Design review of a minibinder against a diatom cryptochrome/photolyase protein

The target was a cryptochrome/DNA photolyase FAD-binding domain-containing protein from Bacillariophyta, the diatoms, and the sequence used may represent just one domain of it.

Target sequence: MGKETFARDGPVVVASRKKIKQKSNNNSHRKNPSEWKSIAQHSETFARWATGQTGFPLVDAAMKELVQTGFCSNRVRQNVASFLSKDLRLDWRAGAEWFQICLADHCVAANYGNWSYFAGTGNDPKNRHFRTISQAMRYDPDGTYVRKWLPALQAQPPPNDDVQACFRPWDYNIEPWPVPMVDVSTQYSWTDMQELENHQQ

Starting minibinder, 78 residues: DILAYVLRELGEEDLDVDNTSDIQGVTPEQLRRFLFYMDVLIPGGNIVEFFEGMNPKRRKRYLRLFARAMKQRAAEAQ

The two are predicted to dock like this:
């Protein structure tokens, strides 16, 4: 329940601080955390994800592409859905709803089925948690995709000897840049985190 | 000023948002949430910059969603 002030009241009668109760489904076999945050109480958090302002380049590029074109590849869908549901711990149905609004070729069953699976509410025994910095390093190795969709990164290219610095903009004083919404260390795979720690010694 | 932008950019036939073939399946609750997210999306109120960078078909879709949501909000305020 623990609620934060909304950034603003929505078009519904939702007061800025007043809200909102927990439901009966505390220990669902759907593998939701019992405390998935309510969109009504965490609307600014959701809006930053929906508009590509999380501070993490791969997520932000994917969400900007989705909004601007209606396209989102299956690979990046997995990544942004994992970030919403597992890192921001928001109700995945809000993510599916935003995709329904934005997708140029929306199919209701496919979209909501994919979102349920990516959020780990289905019978996915792997329950994969995609680490967005490591994912970017693997699937956008030259930073071409994130620079295409993020003007601040396009305007300030990375050093020639570290092309992947574009995935860590907070280290390079890029302005303006959204403050990362979660601890950046959580967004590396274990192997990549070990590499980062060795360089910081 | 978003309403003025919508009225300027959509023709009369496009303002008929009860004809929802291009926005089919969007529920009243989704429309209320859409207005809320769009306010957060466009901090400082520069709606023109947000929409002018889009493909015209995408812009028309979002503007029609806005128009439908505003019509619904006005009806609910009655």
């Amino acid at each position: 329940m623990g609620k934060e002030t909304f950034a603003r009241d929505g078009p519904v009668v939702v007061a800025s601080r007043k809200k909102i109760k927990q439901k009966s489904n505390n220990n669902s076999h759907r593998k939701n955390p019992s405390e998935w945050k309510s969109i009504a109480q965490h609307s600014e958090t959701f809006a930053r994800w929906a508009t590509g302002q999380t501070g993490f380049p791969l997520v932000d590029a994917a969400m900007k592409e989705l909004v601007q074109t209606g396209f989102c590849s299956n690979r990046v869908r997995q990544n942004v859905a994992s970030f919403l549901s597992k890192d921001l711990r928001l109700d995945w149905r809000a993510g599916a709803e935003w995709f329904q609004i934005c997708l140029a070729d929306h199919c209701v069953a496919a979209n909501y089925g994919n979102w349920s699976y990516f959020a780990g509410t289905g019978n996915d025994p792997k329950n994969r948690h995609f680490r967005t910095i490591s994912q970017a390093m693997r699937y956008d190795p030259d930073g071409t995709y994130v620079r295409k969709w993020l003007p601040a990164l396009q305007a300030q290219p990375p050093p020639n000897d570290d092309v992947q610095a574009c995935f860590r903009p907070w280290d390079y004083n890029i302005e303006p840049w959204p403050v990362p919404m979660v601890d950046v260390s959580t967004q590396y795979s274990w192997t990549d985190m070990q590499e980062l720690e060795n360089h910081q010694q | 000023d978003i309403l003025a932008y919508v009225l300027r950019e959509l023709g009369e036939e496009d303002l008929d948002v009860d004809n929802t073939s291009d926005i089919q399946g969007v529920t009243p609750e989704q429309l209320r949430r859409f207005l809320f997210y769009m306010d957060v999306l466009i901090p400082g109120g520069n709606i023109v910059e947000f929409f002018e960078g889009m493909n015209p078909k995408r812009r028309k879709r979002y503007l029609r969603l806005f128009a439908r949501a505003m019509k619904q909000r006005a009806a609910e305020a009655q």

The site was mostly helical. It took in the target's stretch from I39 to Q53, the segment from L66 to G70, and a helix bearing E97, W98, I101 and C102. All structures and effects on binding described here came from computation, and none was measured in an experiment.

The starting binder faced this site mainly with its second and fourth helices. It served as the first reference, meaning the best design so far, on which each change was made and against which it was judged.

Applied to the reference, S21D was predicted to disfavor binding. S21 lay in a binder loop with no steady contact to the target, and with aspartate there the binder could not be placed reliably. The added charge may have disturbed the loop, but the contacts did not explain the loss.

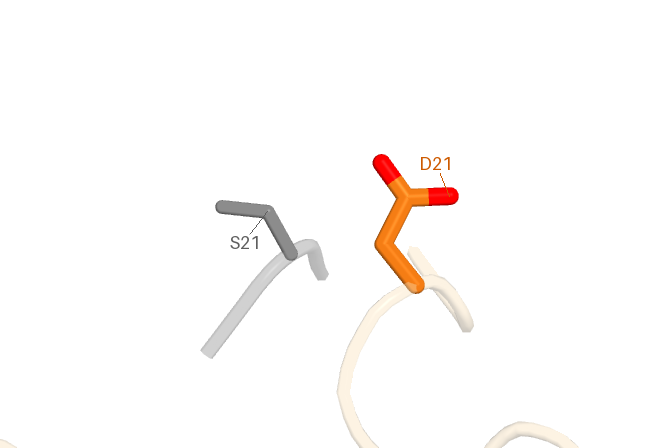
S21D, with no target residue near enough to draw; close-ups show the old side chain in gray, the new one in orange and any target residues in blue. Dashes in these pictures mark polar contacts in a single prediction; only those that persist from model to model count as bonds in the text.

The next step was L41E, which lowered the predicted affinity relative to the reference. L41, in the binder's second helix, had rested against the target's T51, whereas the glutamate variant had no dependable bound arrangement. Burying a carboxylate means stripping away its water, so this spot probably suited a nonpolar side chain better.

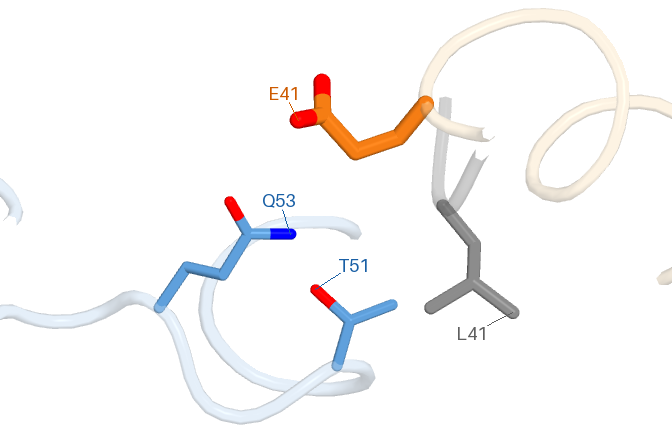
L41E laid onto the reference pose, beside target T51 and Q53.

The computed affinity with R33L trailed that of the reference. R33, also in the second helix, had lain against the target's E97 and formed a salt bridge with it. Leucine cannot pair with a charge, and the variant's position on the target became uncertain, suggesting that the starting design drew some support from that pairing.

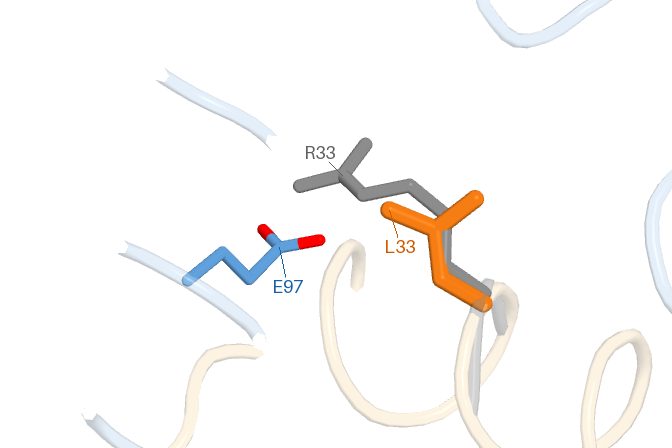
R33L laid onto the reference pose, beside target E97.

After R32L, the binder was expected to hold the target more loosely than the reference did. R32 sat in the second helix without a lasting target partner, yet the leucine variant gave no trustworthy complex. No lost contact accounted for this, although an effect on the binder's charge or exposed surface was possible.

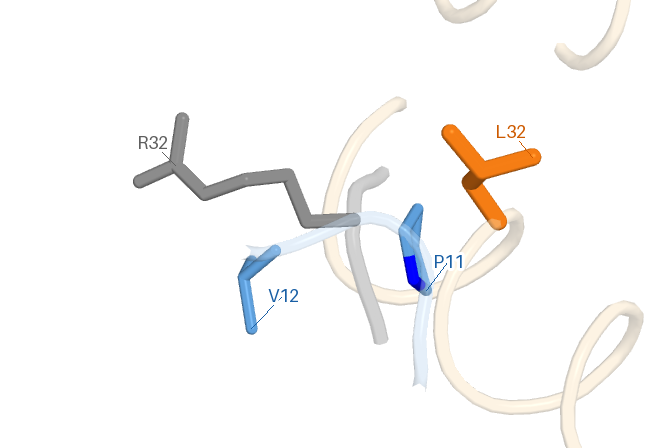
R32L laid onto the reference pose, with target P11 and V12.

Predicted binding worsened with L65F. L65, in the binder's fourth helix, had only grazed the target's I101, and phenylalanine left the docking unresolved. A larger hydrophobic group can fill a gap, but this rigid ring may have crowded either the target or the binder's own helices.

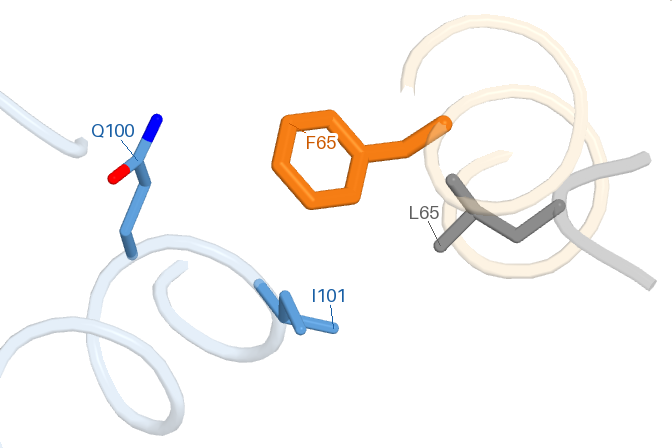
L65F laid onto the reference pose, near target Q100 and I101.

Made on the reference, R58E disfavored binding in the model. From the fourth helix, R58 had leaned on the target's T69 and hydrogen-bonded to the backbone of its C102. The glutamate variant found no convincing placement. Arginine can donate hydrogen bonds to backbone carbonyls, while glutamate is shorter and presents oxygens that would repel them, a likely reason for the loss.

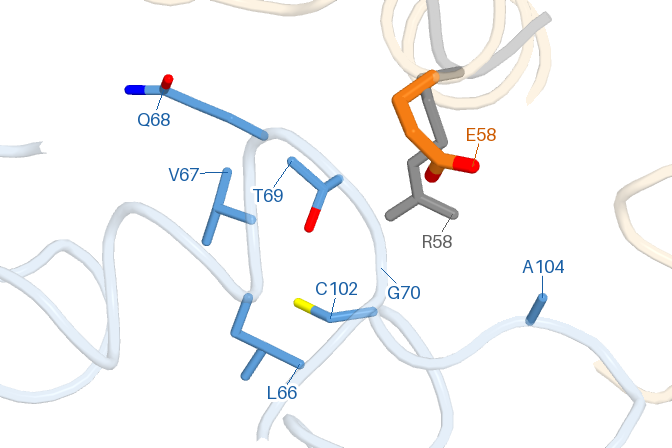
R58E among target L66 through G70, C102 and A104.

With M54H, the modelled affinity fell below that of the reference. M54 lay in a binder loop and brushed the target's V67 and Q68. Histidine put a polar ring in place of a flexible nonpolar chain, and no reliable complex emerged. Such light contacts were little help in explaining why.

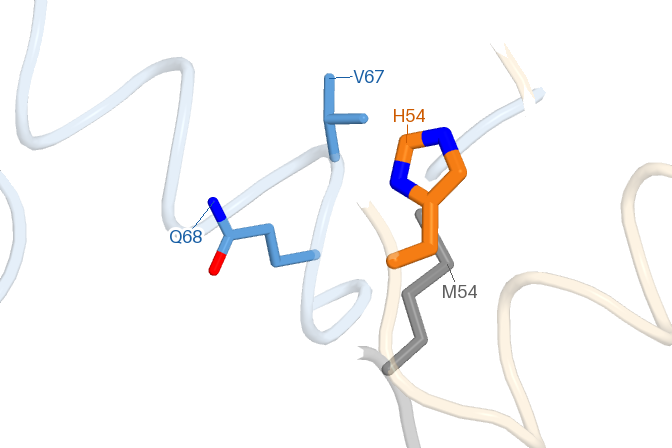
M54H near target V67 and Q68.

The predicted affinity conferred by F34D trailed far behind that of the reference. The ring of F34, on the second helix, had pressed against the target's I101, and with aspartate the binder had no well-defined seat. A short, charged side chain cannot cover an isoleucine as a phenyl ring does, so the large loss pointed to an important hydrophobic contact.

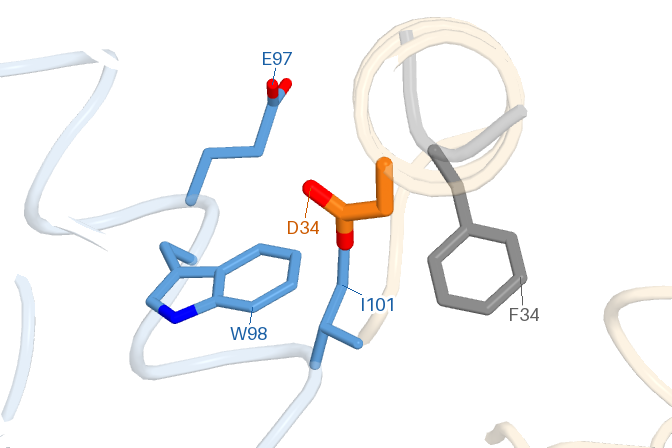
F34D laid onto the reference pose, facing target E97, W98 and I101.

After Y62E, the binder was predicted to hold on far more loosely than the reference. Y62, in the fourth helix, had packed against the target's I101 and C102 while hydrogen-bonding to the backbone of its V67. The variant could not be docked with confidence. Glutamate offers neither an aromatic face nor a hydroxyl donor, and this step could not separate their loss from the cost of the new charge.

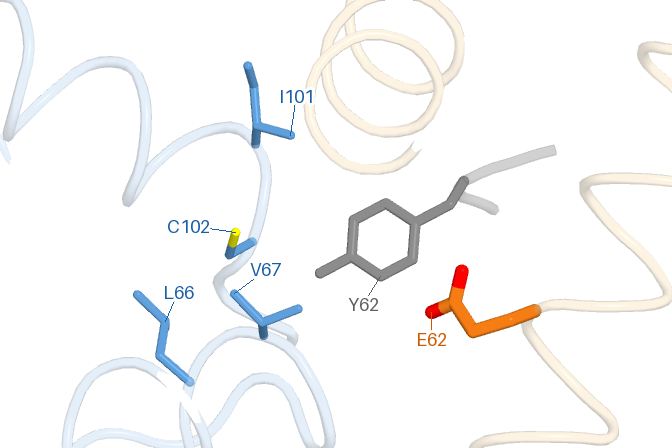
Y62E laid onto the reference pose, with target L66, V67, I101 and C102.

Computed binding worsened with R33E. The change removed the salt bridge from the binder's second helix to the target's E97, and the bound arrangement became uncertain. Repulsion between the glutamates may have contributed, but leucine had also done worse, so loss of the pairing was the simpler reading for this background. The starting design remained the reference.

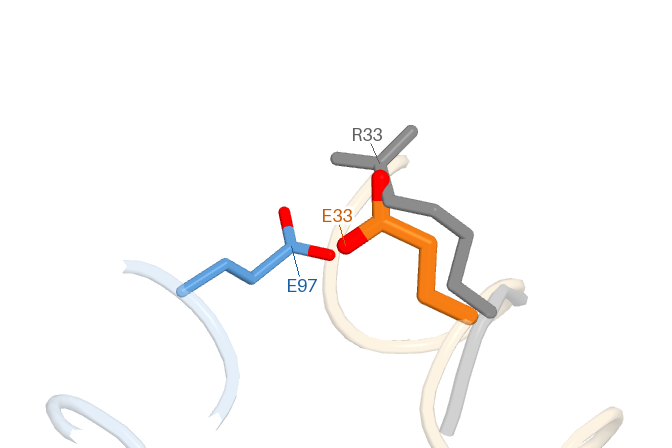
R33E laid onto the reference pose, opposite target E97.

Applied to the reference, Q30S was roughly neutral for predicted binding. Q30, in the second helix, had touched the target's E97 and hydrogen-bonded to its Q100. The shorter serine kept the contact with E97 but lost the hydrogen bond, which therefore seemed to contribute little. The change was not kept.

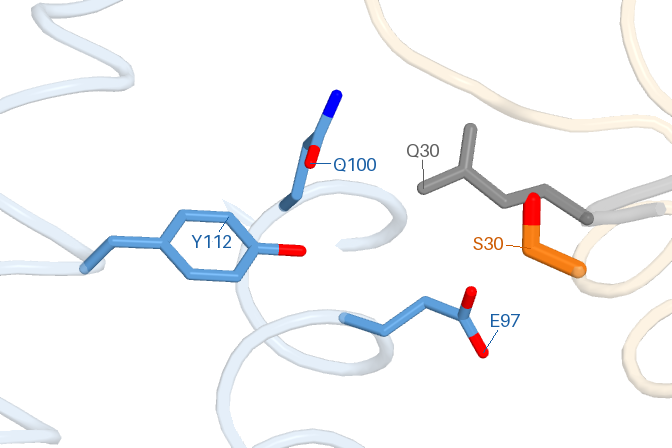
Q30S with target E97, Q100 and Y112.

The next step was G44A, which raised the predicted affinity far above that of the reference. G44, in the second helix, had made no steady target contact, and alanine only just reached the target's A47. The binder shifted on the site, however, and gained contacts elsewhere: its Y37 met the target's I101, its M38 settled against the target's W98, and its R58 hydrogen-bonded to the backbone of the target's L66.

The light touch of a methyl group seemed too little to explain so large a gain. Alanine favors a helix much more than glycine does, so it may have steadied the end of the second helix and helped other side chains seat well. G44A was carried forward in the new reference.

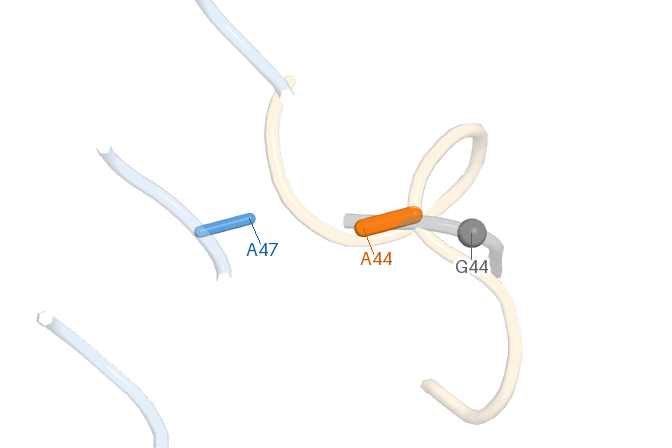
G44A near target A47, with the previous binder laid onto the new pose.

The modelled affinity with R33I about equaled that of the new reference. Arginine's salt bridge to the target's E97 was lost, and isoleucine made only glancing contact with E97 and I101. This differed from the losses with leucine and glutamate. The interface formed after G44A may have depended less on the salt bridge, but both the substitution and the background differed, so the cause remained open. R33 was retained.

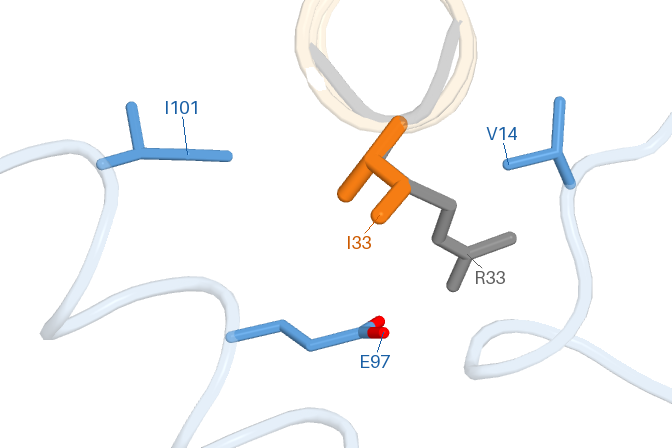
R33I with target V14, E97 and I101, the previous binder laid onto the new pose.

After E12L, the binder was expected to hold the target more tightly than the reference did. Position 12 lay in a binder loop, and neither glutamate nor leucine made a persistent target contact. The binder's pose moved again, so an indirect effect through loop shape or the removal of a negative charge was plausible, though the contacts gave no explanation. E12L joined G44A in the reference.

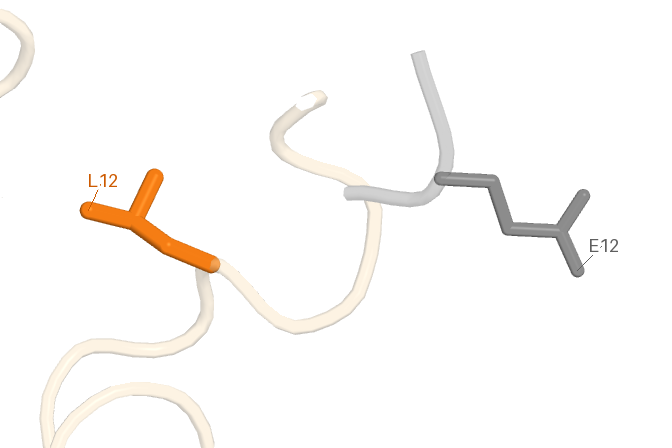
E12L with the previous binder laid onto the new pose and no target residue near enough to draw.

Predicted binding held about level with R33V. Valine could not form arginine's salt bridge to the target's E97, but it still packed against that residue as the pose adjusted. Together with R33I, this suggested that designs carrying G44A could accept a branched nonpolar residue at this point on the second helix. With no clear gain, the reference kept R33.

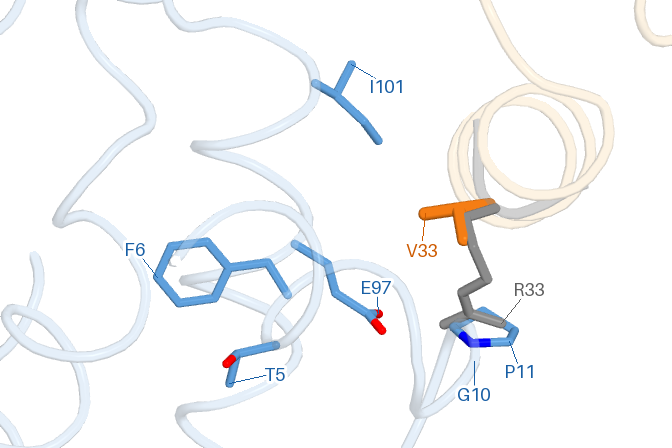
R33V with target E97 and I101, along with T5, F6, G10 and P11.

Applied to the reference, R58M strongly disfavored binding in the model. By then R58 reached from the fourth helix to hydrogen-bond with the target's backbone at L66, V67 and C102, while lying against T69. With methionine, no credible bound arrangement remained. Methionine keeps a long, flexible chain but lacks arginine's charge and hydrogen-bond donors. Since both an acidic and a neutral replacement did worse, the guanidinium group was probably what this part of the target needed.

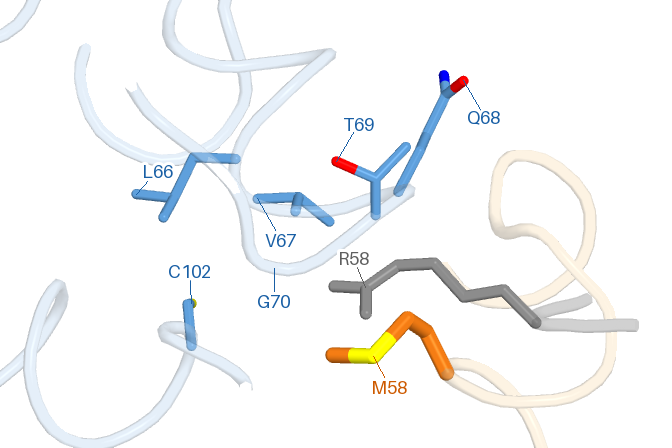
R58M among target L66 through G70 and C102.

The best design overall carried G44A and E12L. Its predicted binding was far better than that of the start, and its interface was modelled with confidence.

Final sequence: DILAYVLRELGLEDLDVDNTSDIQGVTPEQLRRFLFYMDVLIPAGNIVEFFEGMNPKRRKRYLRLFARAMKQRAAEAQ

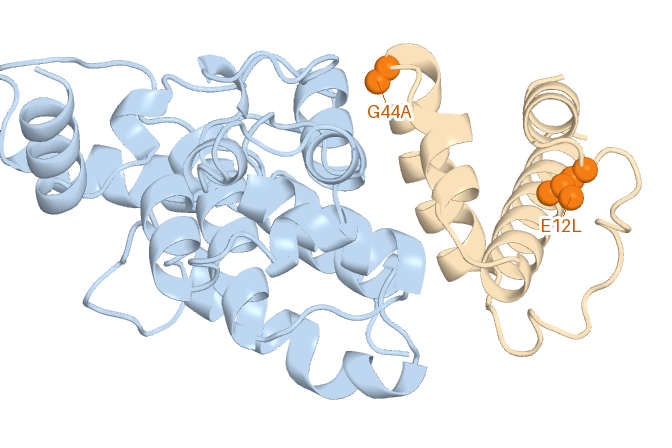
The whole final complex, with the target in pale blue, the binder in pale orange and the side chains changed by E12L and G44A as orange spheres.

The predictions favored a binder that laid a largely hydrophobic second helix across the site. In the final model, binder F34 covered target I101, and binder M38 and the third helix's F50 met target W98, with F50 also reaching V67. Binder Y37 lay among the target's I39, F46, E97, W98 and I101 and hydrogen-bonded to E97. Binder F36 and V40 met target I39 and S43 respectively, and binder L41 met A47 and T51. Nearby, binder N46 and E49 hydrogen-bonded to target T51 and Q53 respectively. Of these binder positions only 34 and 41 were varied, and they favored their aromatic and aliphatic side chains over acids.

On the fourth helix, the predictions favored arginine at 58 and tyrosine at 62, both able to donate hydrogen bonds to the target's backbone, with Y62 bonding to target I101 in the final pose. They also favored alanine over glycine at binder position 44, which ended up against the target's E44, and leucine over glutamate at 12, for reasons the contacts did not reveal. Binder position 30 tolerated serine, and position 33 tolerated isoleucine or valine in the improved designs, although leucine and glutamate there had hurt the starting one.

The changes most disfavored were acids at binder positions 34 and 62 and methionine at 58, followed by glutamate at 41 or 58. S21D, R32L, M54H and L65F also lowered predicted binding, so a binder residue with little or no target contact could not be assumed free to change.